Biochemist: The target is a G-D-S-L family lipolytic protein from Bacteroidota, and the site mixes acidic side chains and exposed backbone with scattered hydrophobic groups. How can a nanobody cover the greasy parts while compensating the polar ones for the water they lose?

The target sequence is: MKYNRLIAFILFLAFHFPVLAQENEHHFANAIREFREIDKTNPPKPGSVLFIGSSSFTIWTDLEKYFPDIDIINRAFGGSTLSDQIYFAGDVVFPYLPRQIVIYCGENDLAFDDQLTTDEVFERFLTLYKIIRSELPDVSVLYVSMKPSPDRWHLAERFYEANRRIQRFIDEEQSLIYIDIWDSMLDSNGNPDPSLFLEDMLHMNEKGYDIWKKALEDKLIK

The starting nanobody is: QVQLQESGGGLVQPGGSLRLSCAASGSIFSIYLMGWYRQAPGKQREQVATISYGGITNYADSVKGRFTISRDNAKNTVYLQMNSLKPEDTAVYYCNAKGFTGYYDMEDSWGQGTQVTVSS

Here is the predicted structure of the unmutated complex.
């Protein structure tokens, strides 16, 4: 009796500190654990509008104030790729039972890998979408186009081409909507408008988010 | 956690030059902006120069034309070349990096600072 409980206690401690778990732990695991802690203290409403993706949504910390009549859940995590969204779909999408999903992701995929083709980015998006549709057959999905920014303007042709490939697929889908913010973020010379960005010239300020608000506001399900 | 280590400070005569270095280490995840700030005794910390990952720079008016910021992304290192130094440049110089750690948005990481003294 006492030895059985001691052995179980030792196995429990060993289970919580396995070297294999650290060696196999995804570098975003801490971000996901933080989401789980937030959910425990402030349980999200089922059937909300869920935002997923990378840093442009992550730093939109006052997102709910932009859409005050909508129950919004933001589970974006900065620096993530479409591959990360695929890997963590079970953690950041399905538990929330959303009525609508808004996606911003793909920019980092191209920025972090100069060998990644626009076809490969599209295939990642398609994989994420199919996983979502398989688990949530009736969910509405919005995809926000990759943005032009001064810091990443050298990638503009790749971003634009990937956006067009994604848009062509979306135009054939009934429950999938493409939100195009590309042209609205350019200045009169066709360059990224630097007044829309923070000092890093990559992440947006309030003027940038006002553009995204306008693009989204009539597409979000109330 | 990102850790920042400054080097290259010291004592220099007016008109002289120094080159500051700052290497980022630790859990380097996404460092989108690096820069140099300075704080003279009794004054608030002020921005000196910043550089984005893509190489877009910004300078305080007081240092334009004298200071040059540069970045080596492979080494996660930022440099500040300071030329034509003036007594008014005397301060502790702090390295700053902005990036993502965990759930929340962009967070600041700061170095310990390196003293630059320009004595007349």

Structural biologist: We can compare each change with the working design, the best one so far. All structures and binding effects here are computed, so experiments might tell a different story. Numbering runs sequentially along each chain and follows no antibody scheme.

Biochemist: What does I56M do in the binder's CDR2?

Structural biologist: The starting design has no reliable placement on the target, so I56 has no contacts to assign. The change is predicted to weaken binding. The methionine design is not reliably placed either, which leaves the cause open.

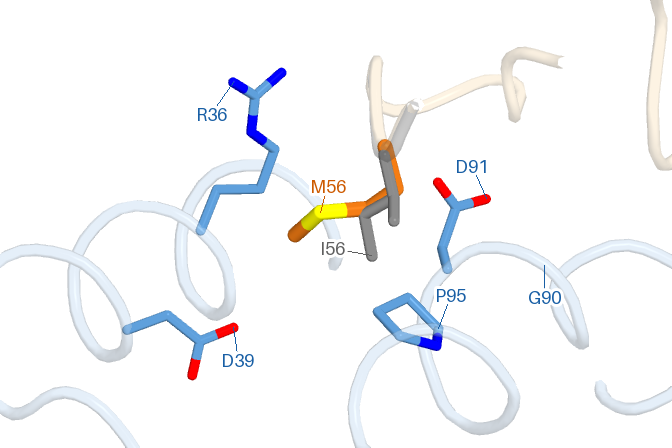
Close-up of binder change I56M, with the old side chain gray, the new one orange, and target residues R36, D39, G90, D91 and P95 blue. The close-ups each come from a single predicted structure, whose polar contacts are dashed; the description keeps to bonds found in a majority of the models.

Biochemist: And L33S, in CDR1?

Structural biologist: The leucine's partners are likewise unknown. With serine the modelled interface deteriorates, and there is still no trustworthy pose to explain why.

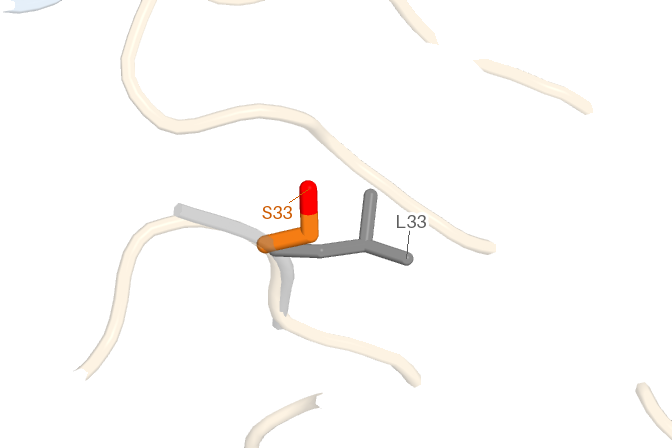
Binder change L33S, with no target residue near enough to draw.

Biochemist: What about a positive charge there, L33K?

Structural biologist: Replacing the same unplaced leucine with lysine is predicted to weaken binding. The docking stays uncertain, so I can't say what the charge meets.

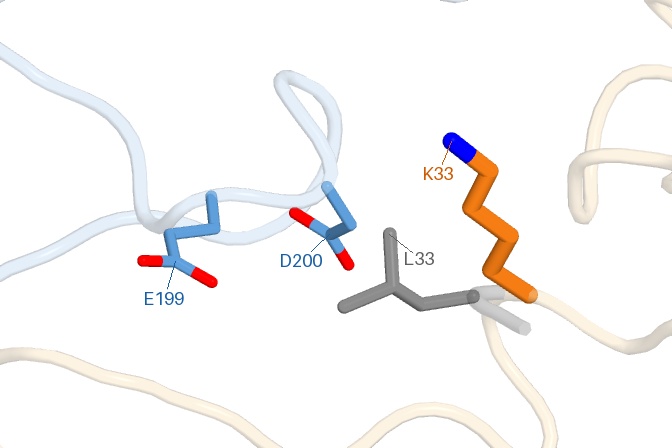
Binder change L33K with target residues E199 and D200.

Biochemist: Or an aromatic ring, L33Y?

Structural biologist: Again there are no leucine contacts to compare, and again the modelled interface deteriorates. No dependable pose emerges to supply a reason. The start remains the working design.

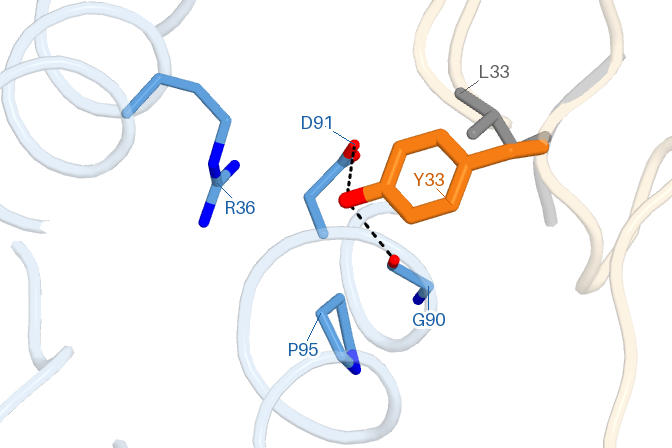
Binder change L33Y with target residues R36, G90, D91 and P95.

Biochemist: S52T adds a methyl group in CDR2. What follows?

Structural biologist: S52 has no assignable partners. With threonine the modelled interface improves greatly, and the nanobody takes up a well-defined position. T52 hydrogen-bonds to target D151 and rests against target D200. Threonine keeps the hydroxyl, and its branch may both orient that group and fill a small space. S52T enters the working design.

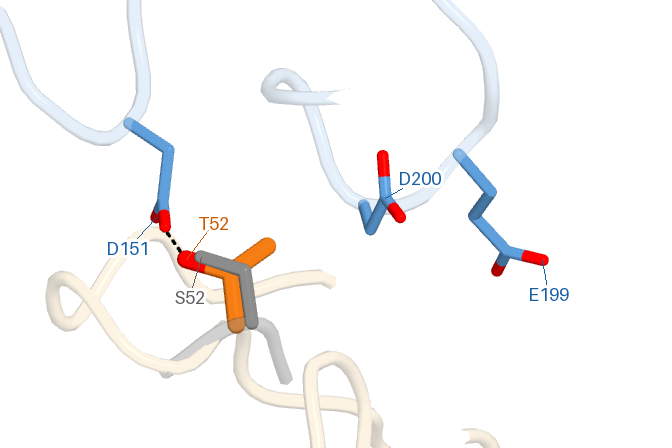
Binder change S52T with target residues D151, E199 and D200.

Biochemist: How does an amide compare, in T52N?

Structural biologist: It replaces the threonine that touches target D151 and D200, and is predicted to weaken binding sharply. The placement becomes unreliable. Asparagine can form hydrogen bonds too, so I infer that shape and reach matter here as well as polarity.

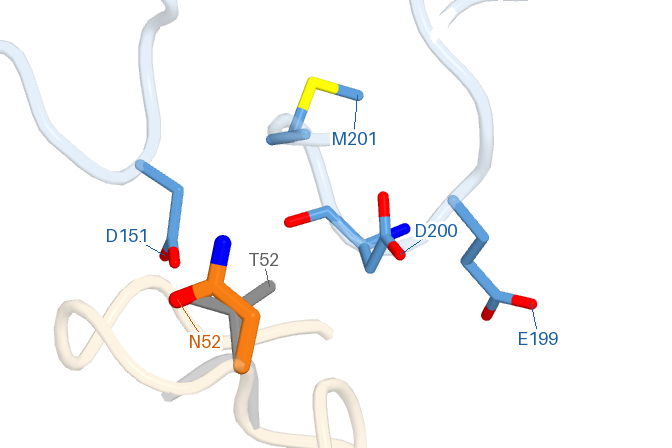
Binder change T52N overlaid on the earlier pose, with target residues D151, E199, D200 and M201.

Biochemist: What does L33S do now that T52 is present?

Structural biologist: In this working design, L33 lies against target E199 and D200. Serine makes the modelled interface deteriorate badly, leaving no convincing pose. Even acidic residues have carbon atoms to pack against, and serine is probably too short to cover them.

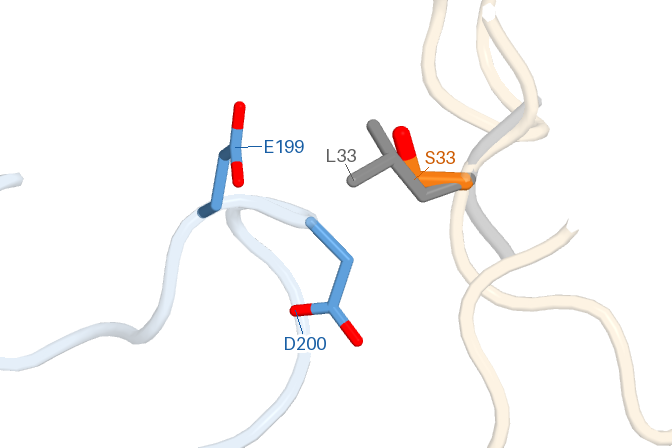
Binder change L33S overlaid on the earlier pose, with target residues E199 and D200.

Biochemist: And I56N, back in CDR2?

Structural biologist: I56 nestles against target P150 and M201. Asparagine is predicted to weaken binding greatly, and its contacts cannot be assigned with confidence. Proline and methionine present a nonpolar surface, which would probably offer an amide little in return for shedding water.

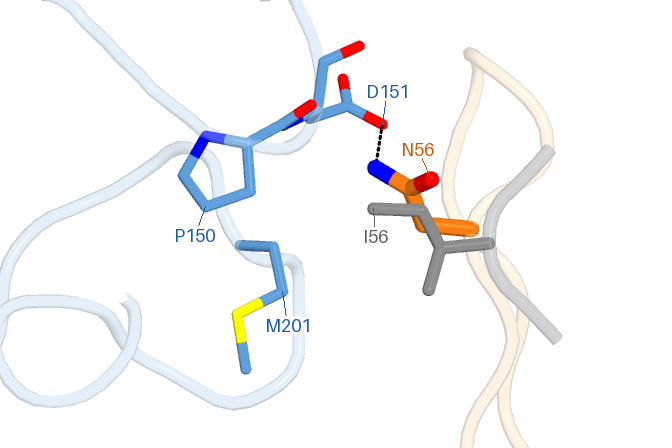
Binder change I56N with target residues P150, D151 and M201.

Biochemist: Y104G removes a whole side chain from CDR3. How does that design fare?

Structural biologist: Y104 hydrogen-bonds to the backbone of target A31 and F35 and leans on target E34 and F35. Without it, the modelled interface improves. G104 makes a backbone-to-backbone hydrogen bond with target G78. Elsewhere, binder F29 leaves target H27 for G79 and F112, binder Y103 loses target A31, and binder M106 loses target H203. Glycine's small size and flexibility may let CDR3 settle against the target's backbone, though with so much shifting, no single contact can take the credit. Y104G is carried forward alongside S52T.

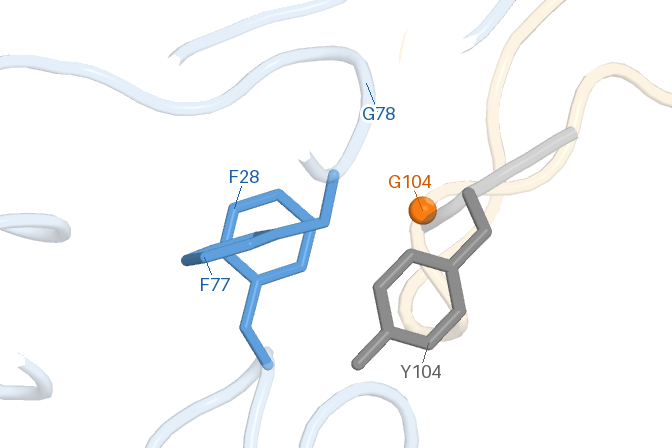
Binder change Y104G with target residues F28, F77 and G78.

Biochemist: T52K puts a positive charge near the target's acids. What happens?

Structural biologist: The threonine engages target D151 and D200, and exchanging it for lysine makes the modelled interface deteriorate severely. The nanobody adopts a different pose, in which K52 touches target D183 and L186 and hydrogen-bonds to their backbone. Lysine is probably too long for the original space, however suitable its charge.

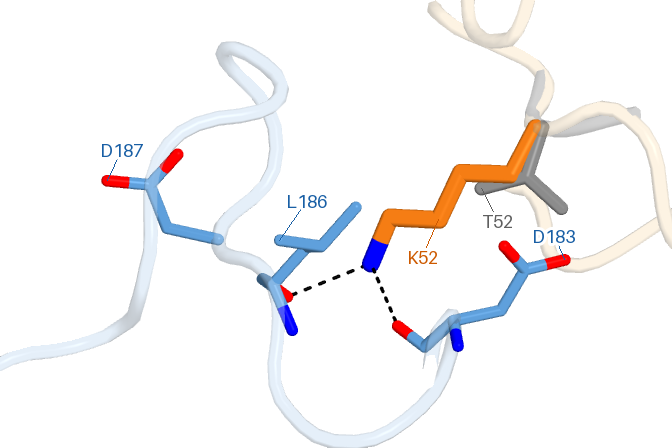
Binder change T52K with target residues D183, L186 and D187.

Biochemist: What about Y32Q in CDR1?

Structural biologist: Y32 sits against target D200 and H203. Glutamine is predicted to strengthen binding. It keeps those partners and adds target L202, while binder F29 regains target H27. A slimmer, flexible polar side chain may follow this loop more closely than a rigid ring can. The working design now includes Y32Q.

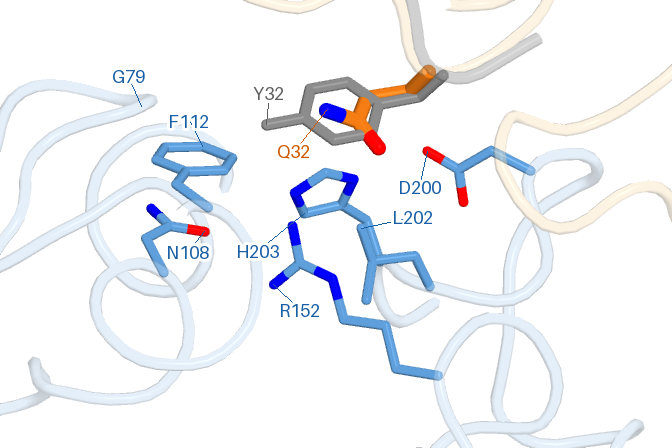
Binder change Y32Q with target residues including R152, D200, L202 and H203.

Biochemist: And G102A in CDR3?

Structural biologist: The backbone of G102 hydrogen-bonds to that of target A31. With alanine, predicted binding is essentially unchanged. A102 touches target F28 and bonds to the backbone of target G78, while binder G104 loses its own bond there. Binder F100 trades target S55 and G78 for L198, and binder Y103 picks up target A31. The gains and losses seem to cancel, and the working design keeps glycine.

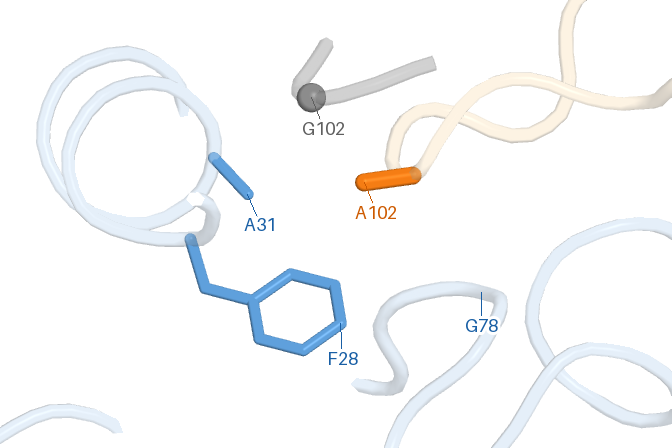
Binder change G102A with target residues F28, A31 and G78.

Biochemist: Suppose binder position 32 becomes hydrophobic, with Q32L?

Structural biologist: Q32 contacts target D200, L202 and H203. The modelled interface deteriorates with leucine, which retains only H203 of those. Being shorter and nonpolar, leucine probably suits this partly charged loop less well, so glutamine stays.

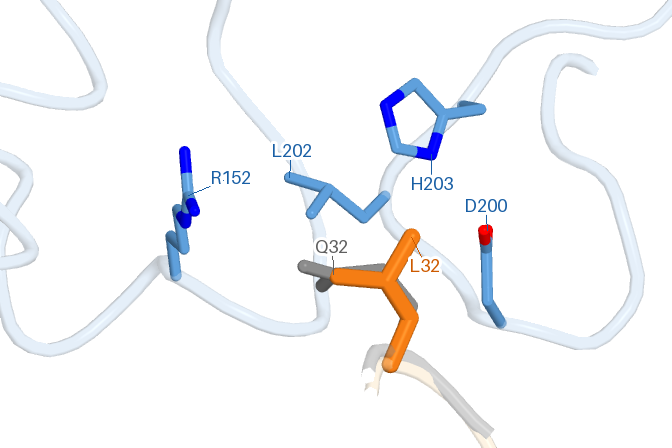
Binder change Q32L with target residues R152, D200, L202 and H203.

Biochemist: What comes of Y53G in CDR2?

Structural biologist: Y53 only grazes target D151. The modelled interface holds about steady, and glycine makes similarly marginal contact. The ring apparently contributes little, but the change is not carried forward.

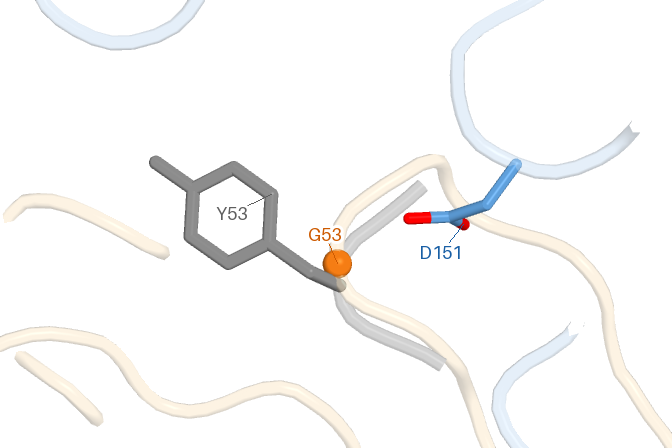
Binder change Y53G with target residue D151.

Biochemist: How about arginine, in T52R?

Structural biologist: This gives up the threonine that bonds to target D151 and packs beside target D200. It is predicted to weaken binding drastically, and no credible pose remains. Taken with serine, asparagine and lysine, that suggests a closely fitted spot suited to a compact, branched side chain with a hydroxyl.

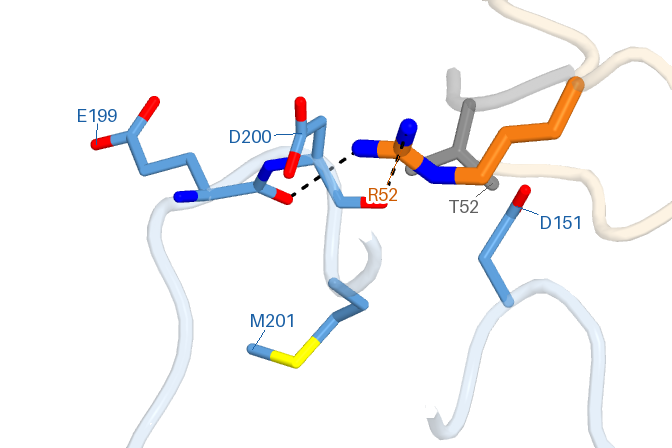
Binder change T52R with target residues D151, E199, D200 and M201.

Biochemist: I56V trims a carbon from that CDR2 side chain. What is the effect?

Structural biologist: Isoleucine spans target P150 and M201. With valine, the modelled interface deteriorates steeply. V56 still reaches target M201 but loses P150. Both side chains are hydrophobic and branched, so length is the likely difference.

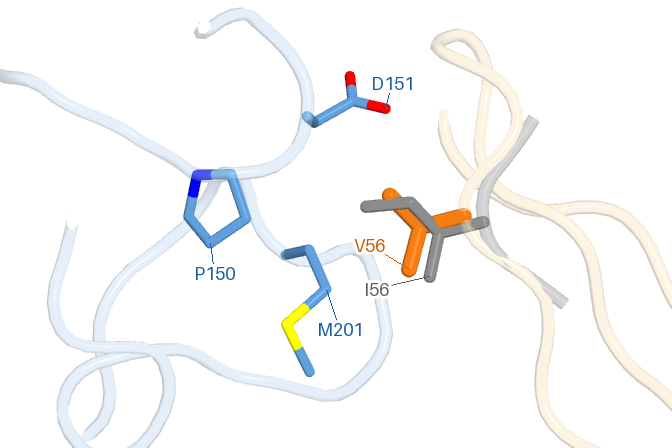
Binder change I56V with target residues P150, D151 and M201.

Biochemist: Which design comes out best overall?

Structural biologist: The one combining S52T, Y104G and Y32Q. Its modelled interface is confidently placed and greatly improved over the start.

Its sequence is: QVQLQESGGGLVQPGGSLRLSCAASGSIFSIQLMGWYRQAPGKQREQVATITYGGITNYADSVKGRFTISRDNAKNTVYLQMNSLKPEDTAVYYCNAKGFTGYGDMEDSWGQGTQVTVSS

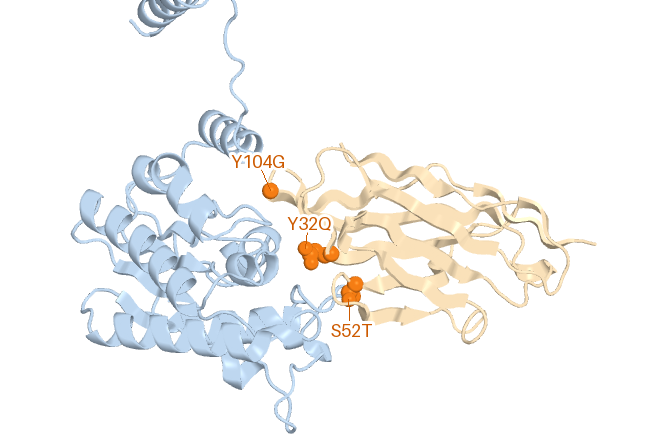
The whole final complex, with the target pale blue, the binder pale orange, and side chains that differ from the start as orange spheres.

Biochemist: So what does this target want from a binder?

Structural biologist: The predictions favor a close fit to the target loops at P150 to D151 and E199 to H203. On the binder, that means a small, branched hydroxyl side chain at T52, a hydrophobe with enough reach at I56, aliphatic bulk at L33 and a flexible polar side chain at Q32. Binder Q47 and T50 also hydrogen-bond to target E199, and the backbone of binder G54 to target D151, although no design tests their importance.

In CDR3, the predictions favor glycine over tyrosine at 104, where the backbone pairs with target G78. Binder F100, also untested, lies against target S55, I59, G78 and H203. There is some freedom at binder positions 53 and 102, which tolerate glycine and alanine respectively.

The binder choices that the predictions disfavor are serine, asparagine or a long cation at 52, valine or asparagine at 56, serine at 33, and leucine or tyrosine in place of glutamine at 32. Methionine at 56 and lysine or tyrosine at 33 also fare worse, though only in designs without a reliable pose. Despite the site's acidity, none of the added positive charges helps, and the predictions favor side chains that match its shape.